The target is a metallopeptidase family protein from a Verrucomicrobiota bacterium, possibly just one domain of it.

Target sequence: MGAGCSFKAHGKLMIDWEELAQSEVLQIQNELPKSIRSRAMEVPVFFDWARNGRASSWLGVFEGCSLLAGTPAFPNELPRITLFVDNLAKAANYERVAFLREVRTTYLHELGHYLGWDERQIANIGLA

Starting binder: MKLTKKEYEYLDKALEEADFLRELVNSDEFEYFPYKDELIKDINELMEFLLKIFMSSDKYESEQ

Predicted complex (target, then binder):
Amino acid sequence: MGAGCSFKAHGKLMIDWEELAQSEVLQIQNELPKSIRSRAMEVPVFFDWARNGRASSWLGVFEGCSLLAGTPAFPNELPRITLFVDNLAKAANYERVAFLREVRTTYLHELGHYLGWDERQIANIGLA
Amino acid sequence: MKLTKKEYEYLDKALEEADFLRELVNSDEFEYFPYKDELIKDINELMEFLLKIFMSSDKYESEQ
Repeated sequence: MGAGCSFKAHGKLMIDWEELAQSEVLQIQNELPKSIRSRAMEVPVFFDWARNGRASSWLGVFEGCSLLAGTPAFPNELPRITLFVDNLAKAANYERVAFLREVRTTYLHELGHYLGWDERQIANIGLA
Repeated sequence: MKLTKKEYEYLDKALEEADFLRELVNSDEFEYFPYKDELIKDINELMEFLLKIFMSSDKYESEQ
């Protein structure tokens, strides 16, 4: 349910994939155990559209220093997660439940990078 | 299988303590500790397993 009140007015009953992704990330963060949630809240999450860009197949990306890499010295080292809403919707065949699952899997995957886990460890928590 | 309230509370506490220990080991106080990386790796594996326990709840897909 889109409780975003961010003034994204749609004249038709269409799915606002960005608002849905924002809402799902907030729900995921609230579902995390408190200690992990505190770490997750250190990382801003951006929602973008990759449709004409270089990342035509990317669902999400983590950029910047992980939690174990030390204090960022430059702006490009600040930790951040970007979710590519168009690719997530496409991967879900534009189906709402599948989209929420894709958002969940992708967000937790990128969060795993911040938490200092390698690809094997991230896969082991069911984010493959 | 859902965690009991006590299991949830204690495992979340364990995650918190592991995170704190990992932070201490990752600090400059352990810069020349010969097992620093191995210890951090082991703590990471514990934290991963604990998080996997929380992630195995049906909450994500049963909400809809």

All structures and binding effects here are computed predictions, with no experimental measurements behind them.

Q: What does Leu51→Arg + Tyr60→Phe, in the binder's second helix, do to the starting design?

A: The candidate comes out behind in the prediction. In the parent, Leu51 rests against target Pro33 and Trp117, and Tyr60 against target Arg104. The candidate cannot be placed reliably, though a charge at that nonpolar Leu51 site is a plausible cost.

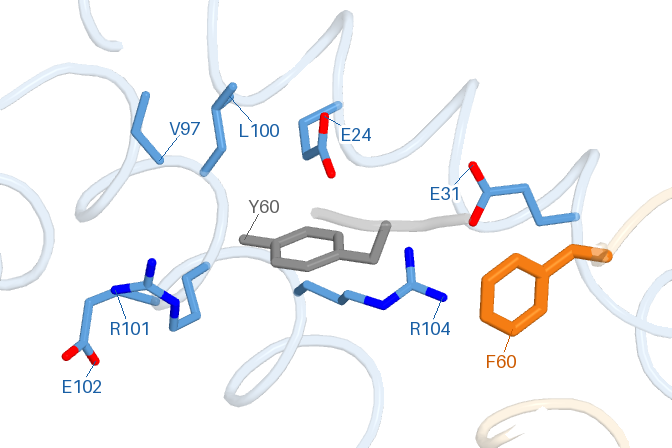
Tyr60→Phe near target Glu31 and Arg104, overlaid on the parent's pose, with the old side chain gray, the new one orange and target residues blue. The close-ups each come from a single predicted structure, whose polar contacts are dashed; the text counts only contacts that most of the models share.

Q: How does Leu51→Trp + Phe54→Tyr + Met55→Tyr, along the same helix, fare?

A: The modelled interface deteriorates. Originally, Phe54 joins Leu51 on target Pro33, while Met55 grazes target Leu108, Ile125 and Leu127. The larger rings may crowd this patch, but the pose is too uncertain to tell.

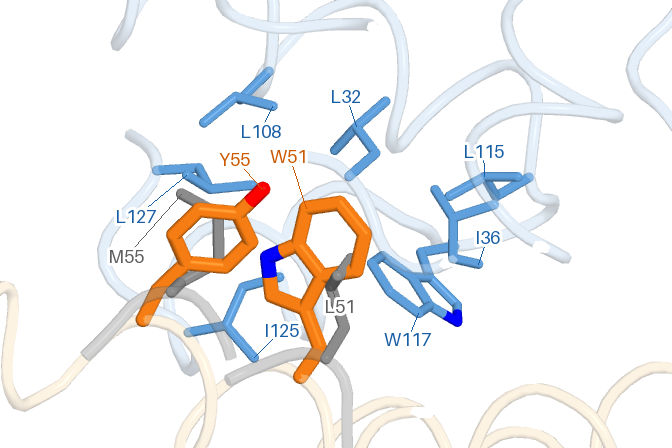
Leu51→Trp + Met55→Tyr among target Leu32, Leu108, Trp117 and Ile125.

Q: What about Lys59→Glu, late in the second helix?

A: The prediction hardly moves. Lys59 lies against target Glu31, whereas the glutamate finds no lasting partner, so that contact seems dispensable.

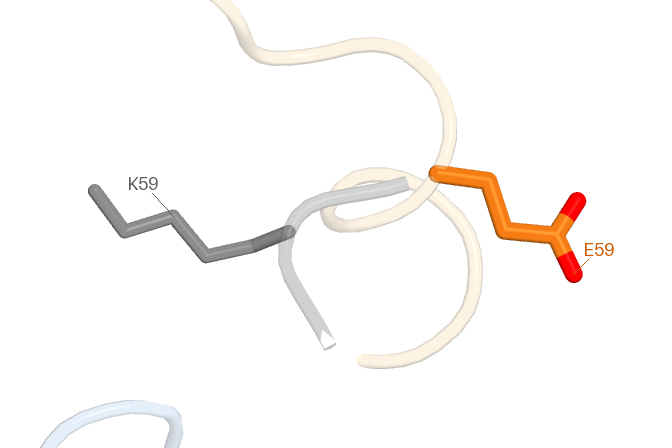
Lys59→Glu, with the parent overlaid on the new pose and no target residue close enough to draw.

Q: What follows from Asp19→Leu + Phe49→Leu, one in each helix?

A: This candidate comes out ahead in the prediction and becomes the parent. Asp19 gives up a salt bridge to target Arg39, as does binder Glu23, and Leu19 only brushes target Ser35, Ile36, Arg39 and Leu67. Position 49 has no steady contact either way. Leucine may suit this partly nonpolar spot, but neither change is tested alone.

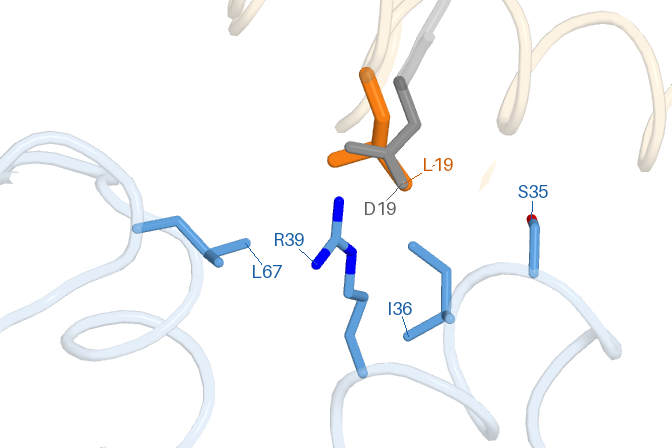
Asp19→Leu beside target Ser35, Ile36, Arg39 and Leu67.

Q: And Leu19→Ala + Glu48→Phe, again spanning both helices?

A: The modelled interface deteriorates. Ala19 loses leucine's light contacts. Glu48 touches only target Ile125 in this parent, while Phe48 also reaches target Trp117, Gln121 and Asn124. Either change could be responsible, and the broader contact does not rescue the pair.

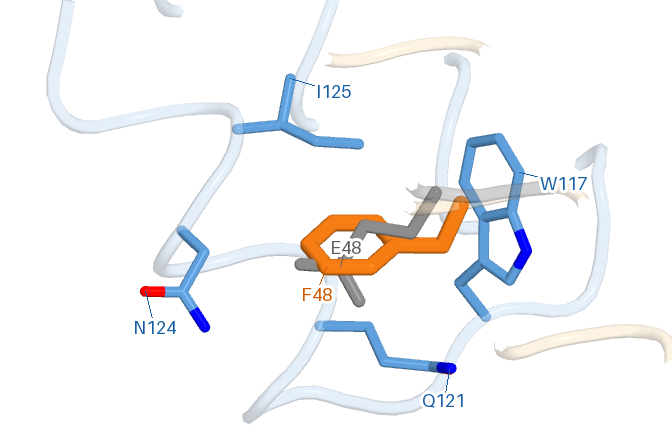
Glu48→Phe against target Trp117, Gln121, Asn124 and Ile125.

Q: What does Glu48→Ala do by itself?

A: The modelled interface improves, and the change is kept. Position 48 shifts its contact from target Ile125 to Trp117. Binder Asn44 gains a hydrogen bond to the target's Gly116 backbone, and binder Glu45 one to target Gln121. A small, helix-friendly side chain probably fits this partly nonpolar surface more comfortably than a charged one.

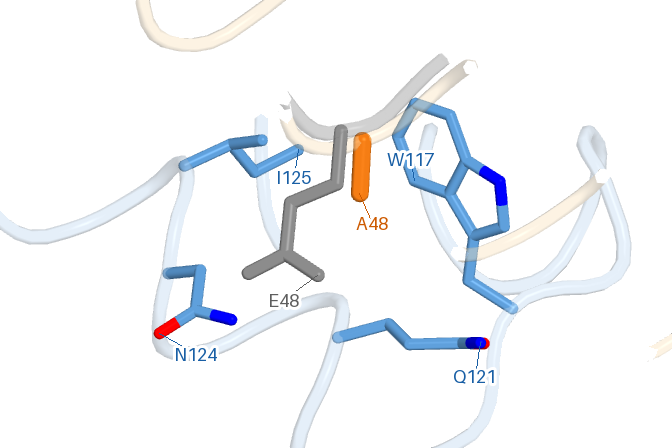
Glu48→Ala near target Trp117, Gln121, Asn124 and Ile125.

Q: How does Lys59→Glu fare on this parent?

A: It comes out level in the prediction. Lysine here only skims target Gln27, and glutamate holds no contact, so there seems little to lose.

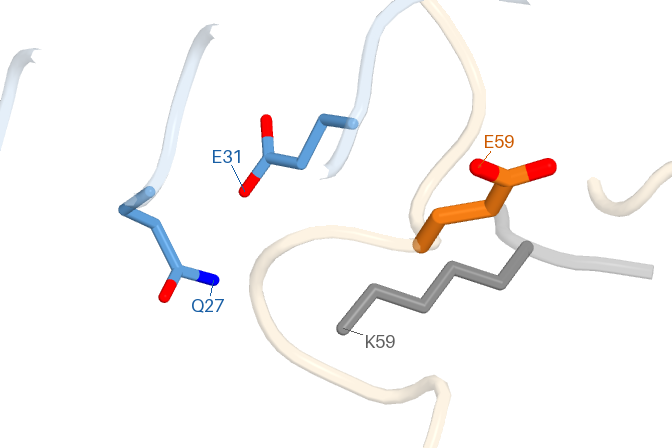
Lys59→Glu near target Gln27 and Glu31.

Q: What happens with Glu45→Asp, in the second helix?

A: The modelled interface holds steady, and the parent stays. The shorter acid packs less against target Gln121 but keeps both the hydrogen bond to it and the salt bridge to target Arg120, which probably matter more.

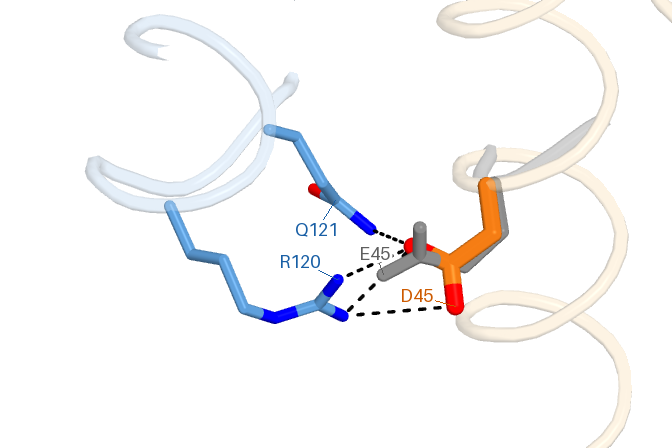
Glu45→Asp facing target Arg120 and Gln121.

Q: Where does Phe54→Trp + Met55→Tyr, further along that helix, lead?

A: The pair comes out ahead in the prediction and is carried forward. Phe54 touches just target Pro33, whereas Trp54 also covers Glu31, Leu32 and Leu108 and hydrogen-bonds to the Glu31 backbone. Tyr55 trades methionine's contact with target Leu32 for Leu108, Ile125, Gly126 and Leu127. The rings appear to fill this hydrophobic patch better. Tyr55 also featured in the earlier triple change, so its effect may depend on its neighbors.

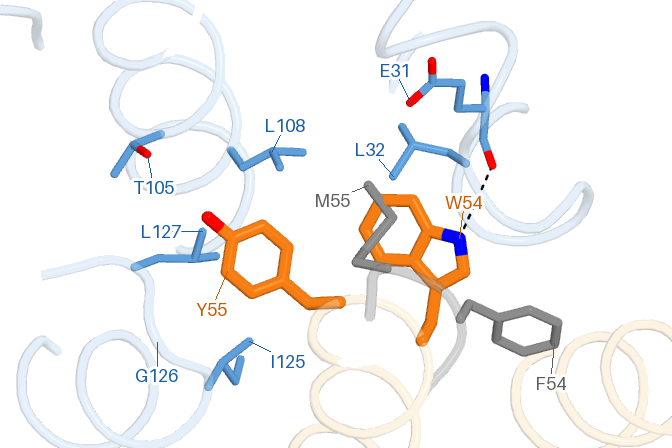
Phe54→Trp + Met55→Tyr among target Glu31, Leu32, Leu108, Ile125 and Leu127.

Q: What is the effect of Trp54→Tyr?

A: The modelled interface deteriorates. Tyrosine retains only target Pro33, losing the backbone hydrogen bond and the rest of tryptophan's packing. This single change suggests that the larger ring system matters in its own right.

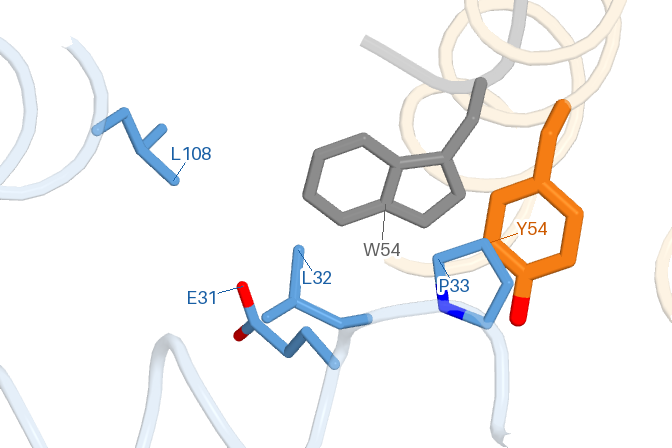
Trp54→Tyr beside target Glu31, Leu32, Pro33 and Leu108.

Q: How about Asn44→Lys + Ala48→Met, a turn apart in the second helix?

A: The candidate falls far behind in the prediction. Both positions keep their contacts with target Trp117. Lys44 adds hydrogen bonds to target Gly116 and Gln121, and Met48 also touches Gln121, but binder Glu45 loses its bond to that residue. Crowding is possible, although the contacts do not explain so large a drop.

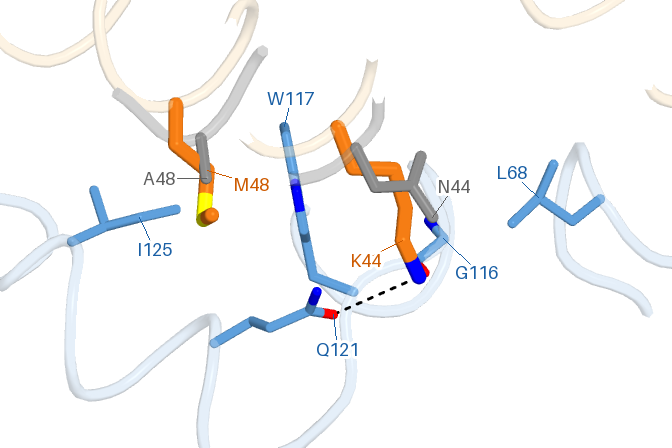
Asn44→Lys + Ala48→Met around target Gly116, Trp117, Gln121 and Ile125.

Q: What comes of Asp12→Trp + Glu16→His, in the first helix?

A: The modelled interface deteriorates sharply, leaving no trustworthy pose. In the parent, Asp12 hydrogen-bonds to target Ser35 and the backbone of Lys34 and Ser35, while Glu16 leans on Ser35. A small acid suits the exposed backbone at the start of a helix, so losing it is a likely cause, though not an isolated one.

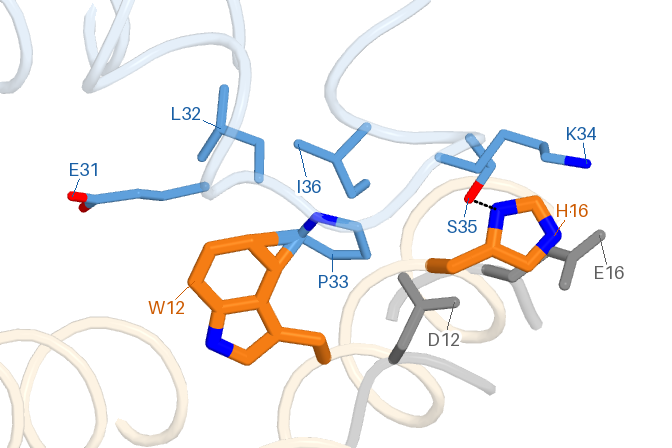
Asp12→Trp + Glu16→His by target Pro33, Lys34 and Ser35.

Q: What does Leu11→Ile in the first helix + Asp58→Lys + Ser62→Lys in the second bring?

A: The modelled interface improves, making this the parent. None of the old residues has a steady target contact, nor does Ile11. Lys58 grazes target Glu31, and Lys62 forms a salt bridge with it while lying against the like-charged target Arg104. Binder Trp54 loses its backbone bond and its Leu108 contact. Positive charge near Glu31 may help, but the credit cannot be divided.

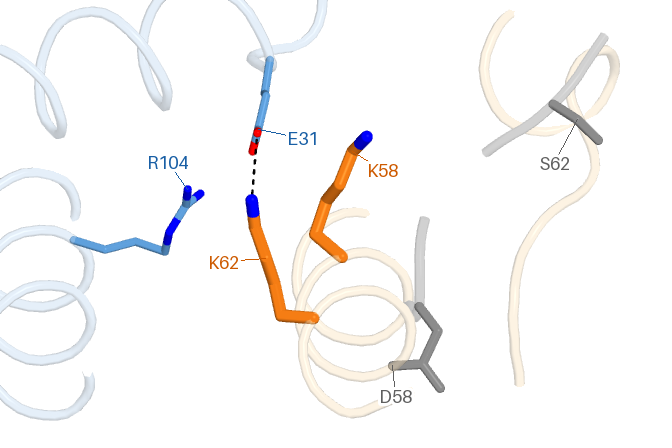
Asp58→Lys + Ser62→Lys near target Glu31 and Arg104, with the parent overlaid on the new pose.

Q: How does Lys52→Ser + Glu63→Lys, in the second helix, compare?

A: It comes out far behind in the prediction. Serine still touches target Ile125, as lysine does, and position 63 has no lasting contact either way. Binder Asn44 loses its hydrogen bond to target Trp117, and Ala48 its packing there. Serine's weaker helix preference might unsettle this stretch, but the local contacts offer no explanation.

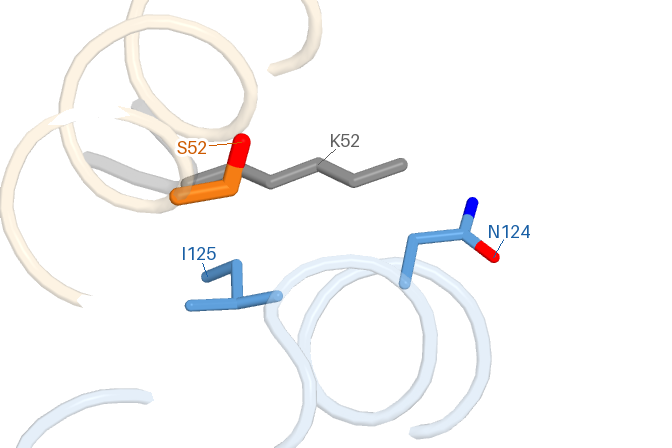
Lys52→Ser beside target Asn124 and Ile125.

Q: What if Glu45→Asp + Trp54→Tyr are combined?

A: The modelled interface deteriorates heavily. Asp45 preserves the links to target Arg120 and Gln121. Tyr54 touches target Leu32 and Pro33 and bonds to the Glu31 backbone, but no longer packs against Glu31. The Asn44 bond and Ala48 contact with target Trp117 disappear too. The earlier single changes make tyrosine the likelier cause.

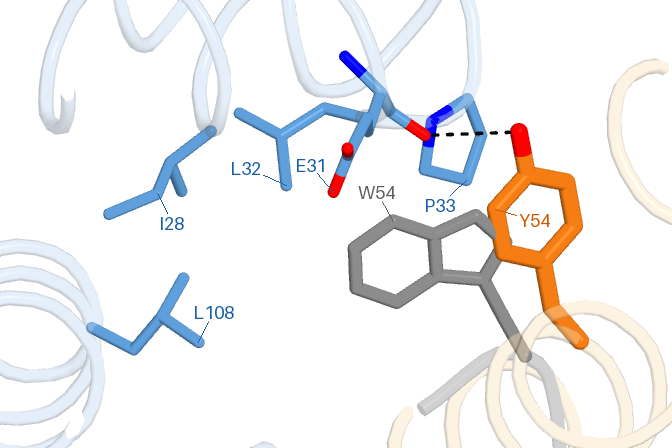
Trp54→Tyr among target Glu31, Leu32, Pro33 and Leu108.

Q: What results from Glu16→Tyr + Lys62→Glu, one in each helix?

A: The prediction is about even, so the parent remains. Tyr16 still lies against target Ser35, without the backbone hydrogen bond. Position 62 switches its salt bridge from target Glu31 to Arg104, suggesting that either charge can find a partner.

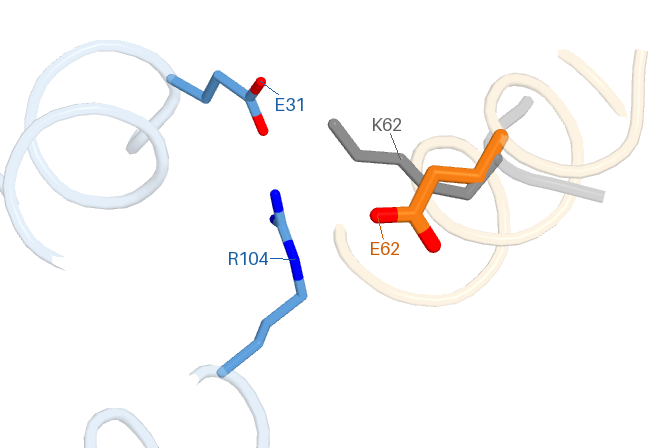
Lys62→Glu near target Glu31 and Arg104.

Q: And Leu15→Ile in the first helix + Glu45→Met in the second?

A: This candidate comes out behind in the prediction. Ile15 keeps leucine's contacts with target Pro33 and Ile36. Met45 packs against target Gln121 and Asn124 but forfeits the Arg120 salt bridge and Gln121 hydrogen bond. Losing the acid may be the cost, although branched isoleucine could also fit the helix less well.

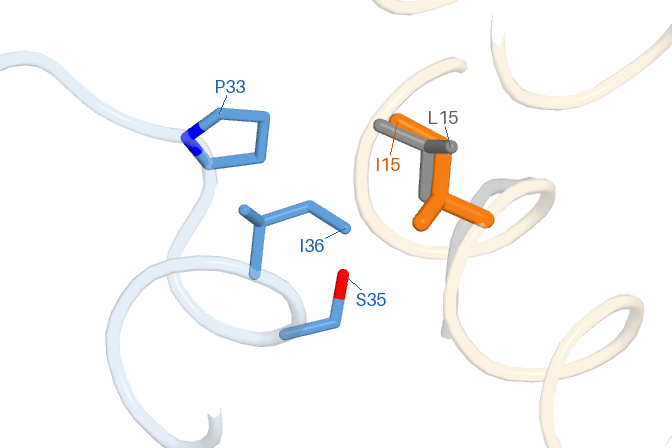
Leu15→Ile against target Pro33, Ser35 and Ile36.

The best design carries Leu11→Ile + Asp19→Leu + Glu48→Ala + Phe49→Leu + Phe54→Trp + Met55→Tyr + Asp58→Lys + Ser62→Lys. It comes out far ahead of the start in the prediction, with a confidently modelled interface.

Final binder: MKLTKKEYEYIDKALEEALFLRELVNSDEFEYFPYKDELIKDINELMALLLKIWYSSKKYEKEQ

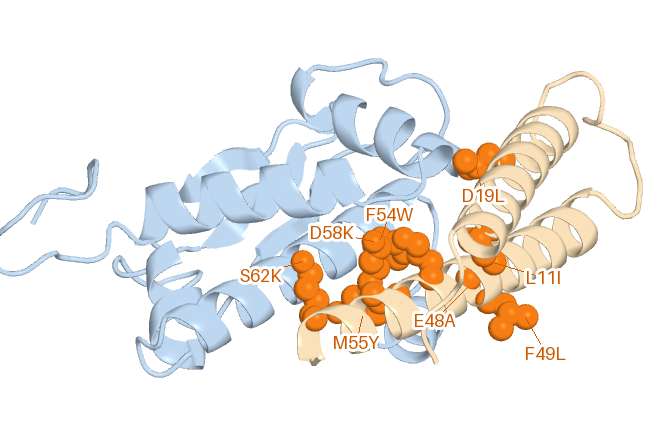
The final complex, with the target pale blue, the binder pale orange and side chains that differ from the start as orange spheres.

For this target, the predictions favor nonpolar cover around its Pro33, Trp117 and Ile125: binder Leu15 and Leu51, a small Ala48, tryptophan at 54, and Tyr55 reaching target Leu108 and Leu127. Ala48 and Trp54 have the clearest support, since single changes test them.

Around that core, the favored design keeps binder Asp12 at target Lys34 and Ser35, Asn44 at target Trp117, and an acid at 45 facing target Arg120 and Gln121. Binder Arg22 and Asn26 at target Leu68, and Glu23 at target Arg39, also contribute contacts but are never varied. Binder position 19 accommodates leucine, 59 matters little, and 62 appears to accept either charge.

The predictions disfavor tyrosine at binder position 54. On weaker evidence from combined changes, they also argue against bulk at 12, 44 and 48, arginine or tryptophan at 51, serine at 52, and removing the acid at 45.